Student: The target is a luciferase-like monooxygenase from Actinomycetota, possibly just one domain of it: MDFGLVLQTDPPASSVVGLMRRAERNGFRYGWTFDSAVLWQEPFVIYSQILEHTEHLVVGPMVTNPGTRTWEVTASTFATLNDMFGNRTVCGIGRGDSAMRVAGRAPNTLARLGEAIDVIRDLAEGREATVDGKALRIPWIKDGKLPVWMAAYDSAA

The starting binder is a nanobody: QVQLVESGGGLVQPGGSLRLSCAASGFTLYRPSSLAMGWFRQAPGQGLEAVAAISSDGGSTYYADSVKGRFTISRDNSKNTLYLQMNSLRAEDTAVYYCAAFFDLPSTYVVAILYWGQGTLVTVSS

Backbone model:
């Protein structure tokens, strides 16, 4: 049985990194954060710091969403982290009800979520994907792997 | 801020019983009643071990093989409180016990802890 810790990216960022290092030393396999860049600090910037200061921890959002970033930006971000640190990221993704409400937007549909999962995974692993009718591929990826986990949790707030 | 506060730890002789409680308080993005909850323990110099877990509605439970038949997990969602009844305690049960709230994940072997407490010490000694 593997454990993961889910944190808010409350400042200071050094406290978040320190907690993730402790989690790794205590046998945690995963270090996740929420992805709500208005409520807390932008998480992908923090992931680069966590990955730099850990050796084996697998890091990512629990959860991100298909609405607050374009899918190719999300894919490129994961691919960059995987290139920099080895394949040590995981994409937890859901509808993003809380983040979309903070941004004043309607929630994503399950169909759109499924489409985003396929596009993000394909692009981040170096395959071609169609985004808004246009074929895209990230050309510098060599051996990228991105596990994508879907979560259907409702926001309690 | 969210707090999970464990209580009920202490010193007990082998064969004895303790009941641990975990009270959730504070404002939270996720309520403990909408999440799975569980008890985890860490003995000195050891890694973290999952002891018992219970689904958000109380309908499903998990127990480590080392505690099956001796420990019982339960929850009261009206009070946002998690319990662990520990019977027939052994020296090997000595640890800091943590209450945690977590997501269910698609893998049956992964636990994503959102909130966890400061722990309560259980010492089983003659």
């Amino acid at each position: 049985m593997d454990f993961g810790l889910v944190l808010q990216t409350d400042p200071p960022a050094s406290s978040v990194v320190g907690l993730m290092r402790r989690a790794e030393r205590n046998g945690f396999r995963y270090g996740w954060t929420f992805d709500s860049a208005v409520l807390w600090q932008e998480p992908f910037v923090i992931y680069s710091q966590i990955l730099e200061h850990t050796e084996h921890l697998v890091v990512g959002p629990m959860v991100t969403n298909p609405g607050t970033r374009t899918w190719e930006v999300t894919a490129s971000t994961f691919a960059t982290l995987n290139d920099m640190f080895g394949n040590r990221t995981v994409c937890g993704i859901g509808r993003g009800d809380s983040a979309m409400r903070v941004a004043g937007r309607a929630p994503n549909t399950l169909a759109r979520l499924g489409e985003a999962i396929d596009v993000i995974r394909d692009l981040a692993e170096g395959r071609e994907a169609t985004v808004d009718g246009k074929a895209l591929r990230i050309p510098w990826i060599k051996d990228g792997k991105l596990p994508v986990w879907m979560a259907a949790y409702d926001s309690a707030a | 801020q969210v707090q999970l506060v464990e209580s009920g730890g202490g010193l007990v002789q082998p064969g004895g019983s303790l009941r641990l409680s975990c009270a959730a308080s504070g404002f939270t993005l996720y309520r403990p009643s909408s999440l799975a909850m569980g008890w985890f323990r860490q003995a000195p110099g050891q890694g973290l071990e999952a002891v018992a877990a219970i689904s958000s509605d109380g309908g499903s439970t998990y127990y480590a093989d080392s505690v099956k038949g001796r420990f019982t997990i339960s929850r009261d969602n009206s009070k946002n409180t998690l319990y662990l009844q520990m019977n027939s305690l052994r020296a090997e049960d000595t640890a800091v016990y943590y209450c945690a709230a977590f997501f269910d994940l698609p893998s049956t072997y992964v636990v994503a802890i959102l909130y966890w407490g400061q722990g309560t010490l259980v010492t089983v000694s003659s």

Where do they meet?

Tutor: Numbering runs sequentially along each chain, without an antibody scheme. The binder's CDR3 lies alongside the target's first strand, with Y109, V111 and I113 making backbone hydrogen bonds along target D2, G4 and V6. Binder V110 and A112 meet target W32, the framework covers target F3, and CDR1 reaches target F34. All structures and outcomes here come from computation, not measurement.

Student: What happens with V110->P and I113->A in CDR3?

Tutor: Predicted binding is reduced, so the start remains the parent, the best design so far. V110 rests against target Y30, W32 and W149, and I113 against target F28, but the variant cannot be placed reliably. Proline may distort the strand and alanine may cover too little; this step cannot separate them.

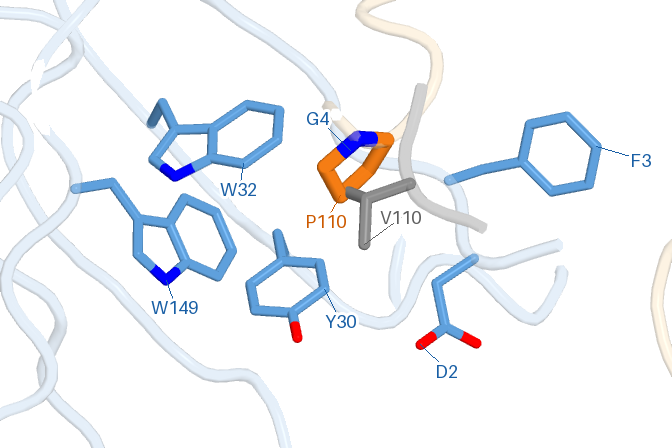
V110->P is shown near target D2, Y30, W32 and W149, with the old side chain gray, the new one orange and target residues blue. Dashes in these pictures mark polar contacts in a single prediction; a bond that most other predictions lack is treated as absent in the text.

Student: What about V111->Y with A112->N?

Tutor: Predicted binding is essentially unchanged, and the parent stays. Y111 keeps valine's backbone bonds and its contacts with target M1 and F3. N112 adds a hydrogen bond to target W32, while binder V110 trades target W149 for D2. The strand pairing survives, which may explain the tolerance.

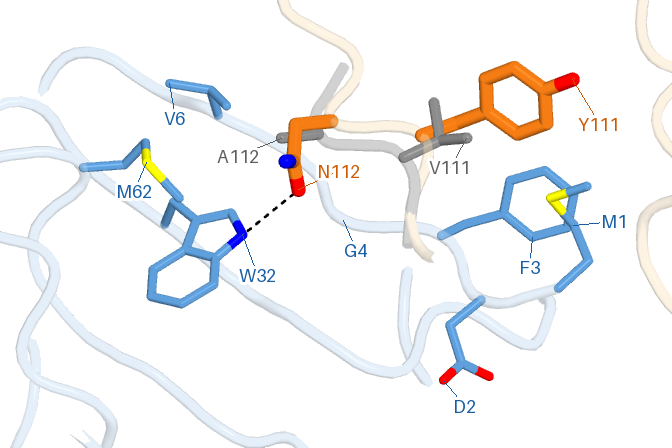
V111->Y and A112->N appear with target M1, F3 and W32.

Student: And L29->E in CDR1 with L114->G in CDR3?

Tutor: Computed binding holds about level, so neither is kept. E29 gives up leucine's contacts with target F34, W40 and A157, and G114 only grazes target V6. Meanwhile binder F103 reaches V6 and binder W116 reaches target L5. Either the leucines contribute little or the new contacts compensate.

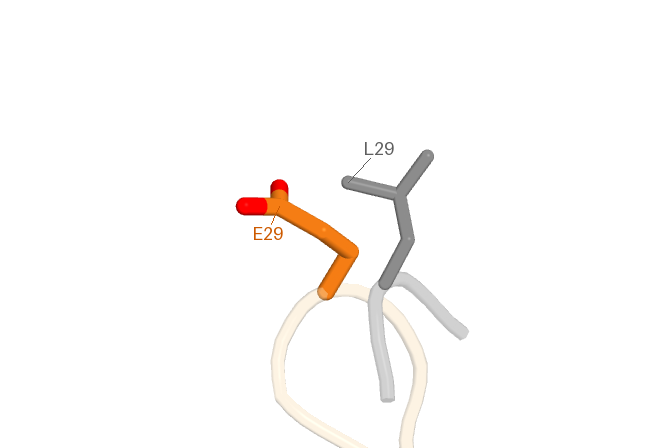
L29->E is shown with the old binder laid onto the new pose and no target residue close enough to draw.

Student: How do L29->F and I113->Y fare?

Tutor: The predicted effect is negative, and the parent stands. Both edits replace branched aliphatic side chains with rings, one by target F34 and W40, the other by target F28. Crowding is possible, but the modelled complex is too uncertain to show it.

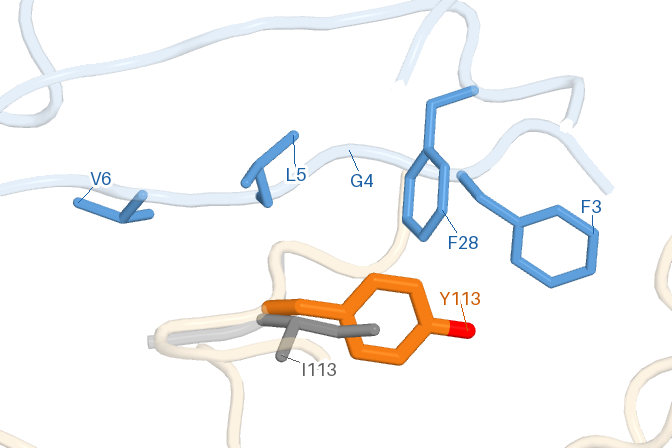
I113->Y is drawn with target F3, L5 and F28.

Student: Suppose Y62->V in CDR2 comes with I113->Q?

Tutor: Computed binding goes down sharply, and both are dropped. In the parent, Y62 touches target M1 and I113 touches target F28; the variant has no dependable placement. A polar amide may suit that aromatic neighbor poorly, though losing the tyrosine could also matter.

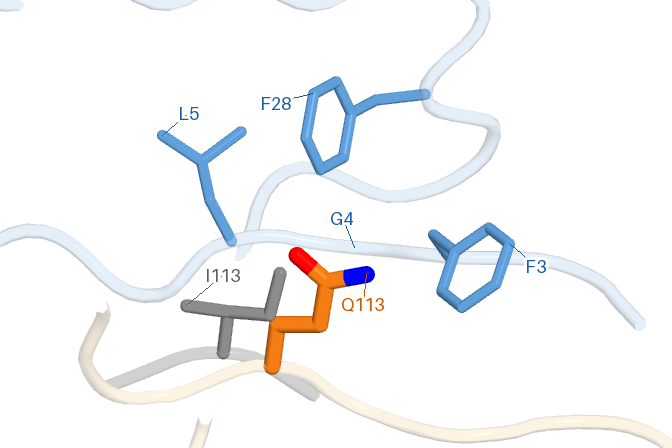
I113->Q appears beside target F3, G4, L5 and F28.

Student: What does Y109->N do alone?

Tutor: Predicted binding is improved, and this becomes the parent. N109 keeps the backbone bond to target D2 and settles against target M1, a contact tyrosine lacks. Nearby, binder T108 gains target W149 and binder V110 gains D2. The smaller side chain plausibly lets this end of CDR3 sit closer.

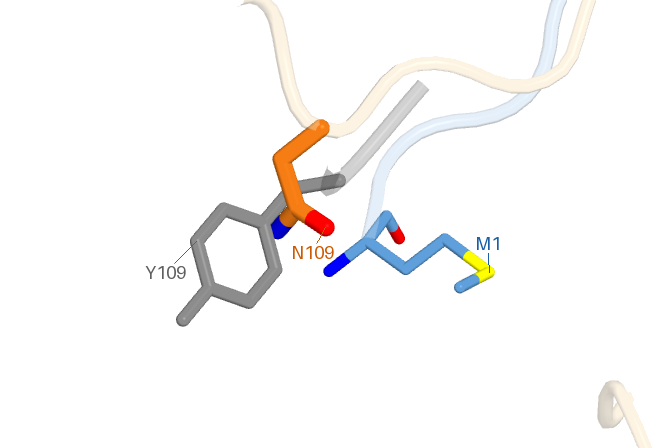
Y109->N is shown next to target M1.

Student: What follows from S34->K in CDR1 and A112->L?

Tutor: That variant is predicted to bind much more weakly and is set aside. K34 loses serine's faint touch on target D154. L112 reaches target V6 as well as W32, but binder F103 leaves target M62. Leucine may crowd its neighbors despite the extra contact, although the lysine's share is unknown.

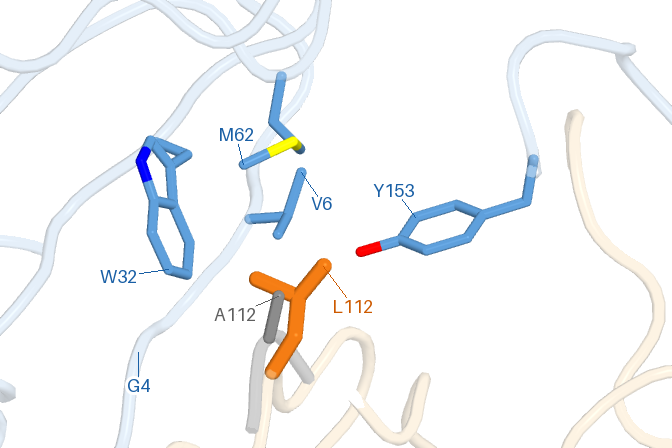
A112->L is drawn among target V6, W32, M62 and Y153.

Student: And S34->R with D104->Y in CDR3?

Tutor: Computed binding goes up, and both edits join the parent. The contacts do not explain why. Neither new residue holds the target steadily, while binder F103 loses target M62 and binder V110 loses target W149. The pair makes the binder more positive, which might suit acidic residues such as target D154, but that is conjecture, and lysine at 34 brings the same charge in a variant that fares poorly.

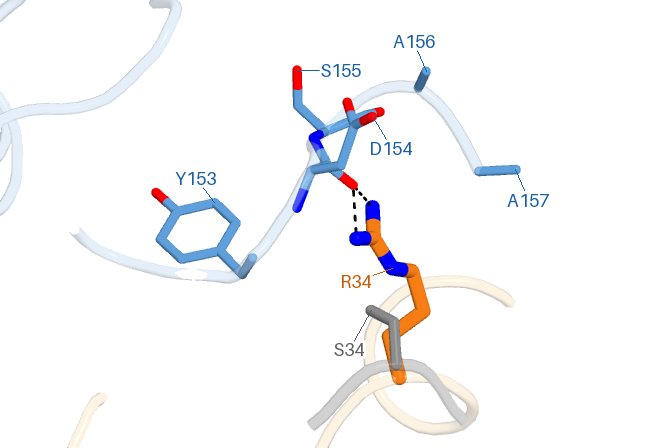
S34->R appears with the target stretch from Y153 to A157.

Student: Does F103->Y in CDR3 change anything?

Tutor: The predicted effect is about neutral, so F103 stays. Phenylalanine leans on target Y153, whereas tyrosine, with its added hydroxyl, finds no lasting partner. This suggests that the Y153 contact is worth little here.

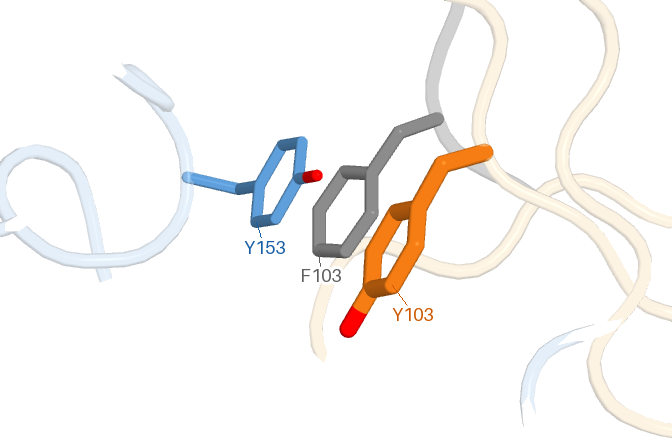
F103->Y is shown beside target Y153.

Student: How about the binder's Y30->F together with F103->W?

Tutor: This design is predicted to bind more tightly and becomes the parent. Binder position 30, in CDR1, has no stable contact before or after. Position 103 switches from target Y153 to M62, whose flexible, sulfur-containing side chain suits a broad indole ring. That is a plausible source of the gain, but neither edit is tested alone.

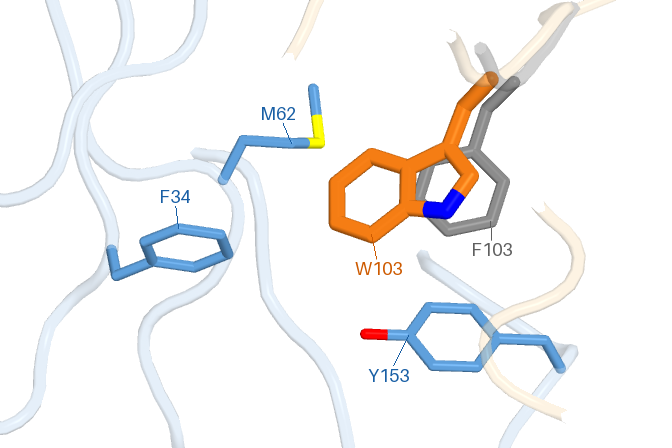
F103->W is drawn with target F34, M62 and Y153.

Student: What comes of W103->L and N109->G?

Tutor: Predicted binding is greatly reduced, and the parent is retained. L103 meets target Y153 instead of M62. G109 only brushes target M1 and D2, losing the backbone bond, and the binder shifts position. Glycine's flexibility may loosen the strand's end while leucine fails to replace the ring.

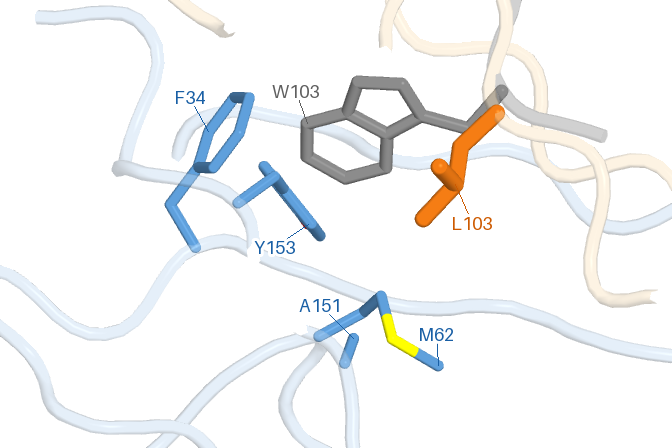
W103->L appears among target F34, M62, A151 and Y153.

Student: What about I113->N by itself?

Tutor: The predicted effect is strongly negative, so isoleucine stays. N113 preserves the backbone bonds to target G4 and V6 and even adds a hydrogen bond to the G4 backbone, but it loses target F28. New contacts from CDR1 to target F34 do not make up for it. Because the edit stands alone, it points to this side chain: hydrophobic contact with F28 appears to matter more than another hydrogen bond.

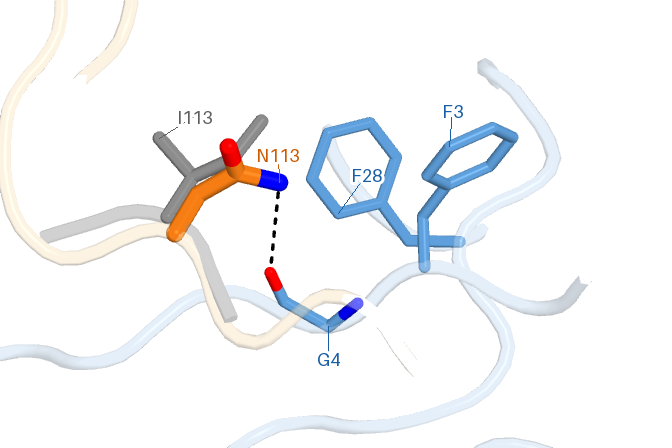
I113->N is shown with target F3, G4 and F28.

Student: And R34->M paired with I113->Y?

Tutor: Computed binding goes down, and neither carries forward. M34, like arginine, only skims the target's tail. Y113 keeps the backbone bonds and touches target F3, L5 and F28, but the binder moves, and its framework residues F40 and L48 lose F3. The larger ring may gain its contacts at the framework's expense, though losing arginine could contribute.

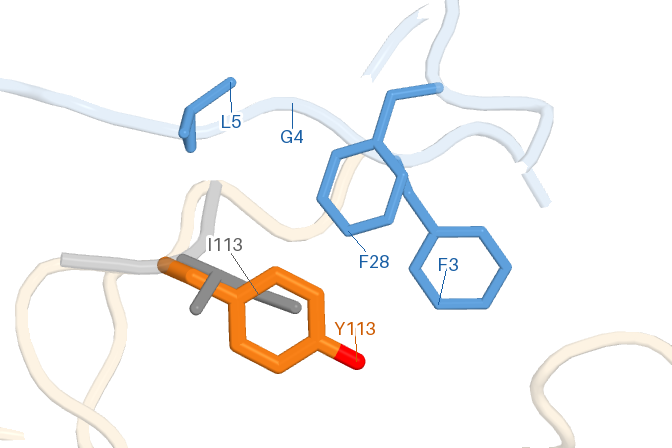
I113->Y is drawn beside target F3, G4, L5 and F28.

Student: Where do R34->W and N109->M lead?

Tutor: The variant is predicted to bind more weakly, leaving the parent in place. W34 makes fuller contact with target Y153, while M109 keeps the backbone bond to target D2 but loses M1. Tyrosine at 109 also lacks that contact, so its loss is a reasonable suspect, though the edits are not separated.

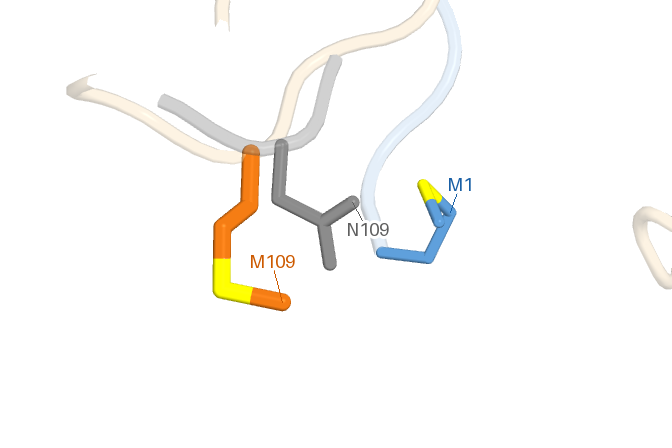
N109->M appears next to target M1.

Student: What does A112->S do?

Tutor: Predicted binding is roughly unchanged, and alanine stays. Serine replaces nonpolar contact with target W32 by a hydrogen bond to it. Binder V110 loses W32, while binder W103 gains target F34. As with asparagine, a compact polar residue seems to fit here without adding anything overall.

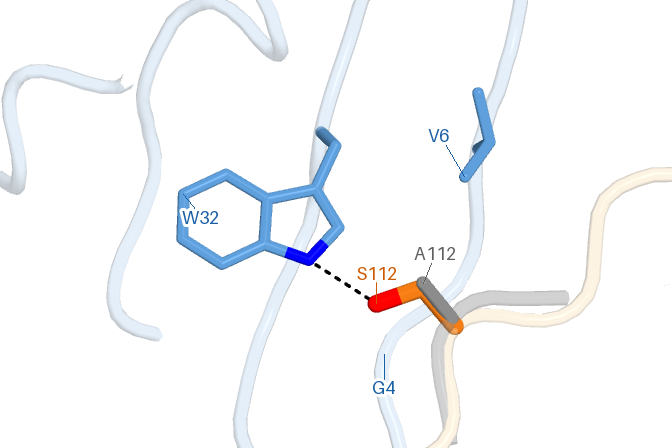
A112->S is shown with target G4, V6 and W32.

Student: And N109->W?

Tutor: Computed binding goes down, so the parent keeps asparagine. The backbone bond to target D2 persists, but the contact with target M1 disappears. Tryptophan, methionine and tyrosine all share that pattern, suggesting that large side chains cannot tuck in beside M1.

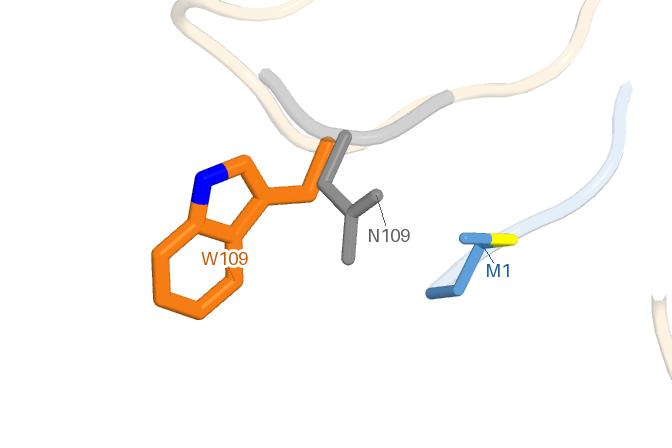
N109->W is drawn beside target M1.

Student: What happens with R34->S and L114->D?

Tutor: Predicted binding is reduced by a large margin, and both are discarded. S34 loses arginine's light touch on the target's tail. L114 lies against target V6, whereas D114 hardly reaches V6 or Y153. Since glycine at 114 is tolerated in an earlier pair, placing a charge by a hydrophobic surface may cost more than removing leucine. Reverting position 34 may also undo an earlier gain.

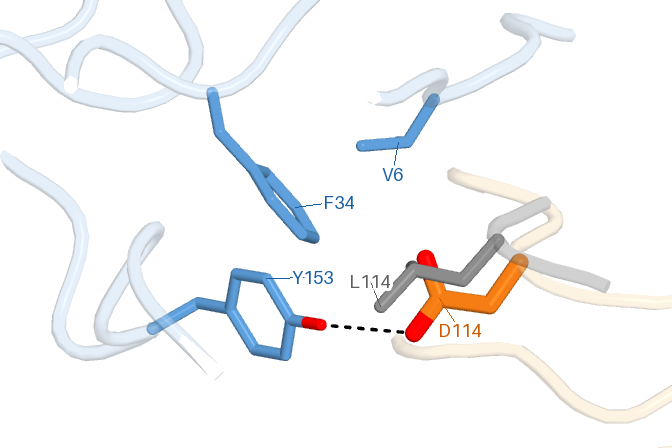
L114->D appears with target V6, F34 and Y153.

Student: Which design comes out best overall?

Tutor: The parent carrying Y30->F, S34->R, F103->W, D104->Y and Y109->N. It is predicted to bind far more tightly than the start, and its interface is modelled with confidence: QVQLVESGGGLVQPGGSLRLSCAASGFTLFRPSRLAMGWFRQAPGQGLEAVAAISSDGGSTYYADSVKGRFTISRDNSKNTLYLQMNSLRAEDTAVYYCAAFWYLPSTNVVAILYWGQGTLVTVSS

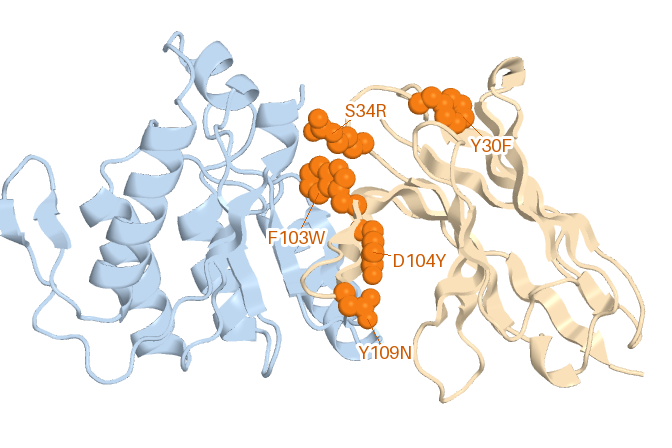
The whole final complex shows the target in pale blue, the binder in pale orange and side chains that differ from the start as orange spheres.

Student: So what does this target want from a binder?

Tutor: The predictions favor a CDR3 that pairs with the target's first strand, using the backbones of binder 109, 111 and 113 against target D2, G4 and V6. Hydrophobic contacts surround that pairing: binder V110 meets target Y30 and W32, and framework F40, L48 and W116 cover the patch formed by target F3 and F28.

The clearest side-chain preferences, each supported by a lone edit, are isoleucine at 113 against target F28 and compact asparagine at 109 beside target M1. Position 112 accepts small residues, polar or not, next to target W32. Tryptophan at 103 against target M62 is favored only as part of a pair, as are binder F30, R34 and Y104, which lack steady contacts.

The predictions argue against a polar residue at 113 and bulk at 109. Less certainly, because the edits come paired, they disfavor alanine or tyrosine at 113, glycine at 109, proline at 110, leucine at 112 and a negative charge at 114. They favor preserving the strand pairing and its hydrophobic surroundings over simply adding contacts.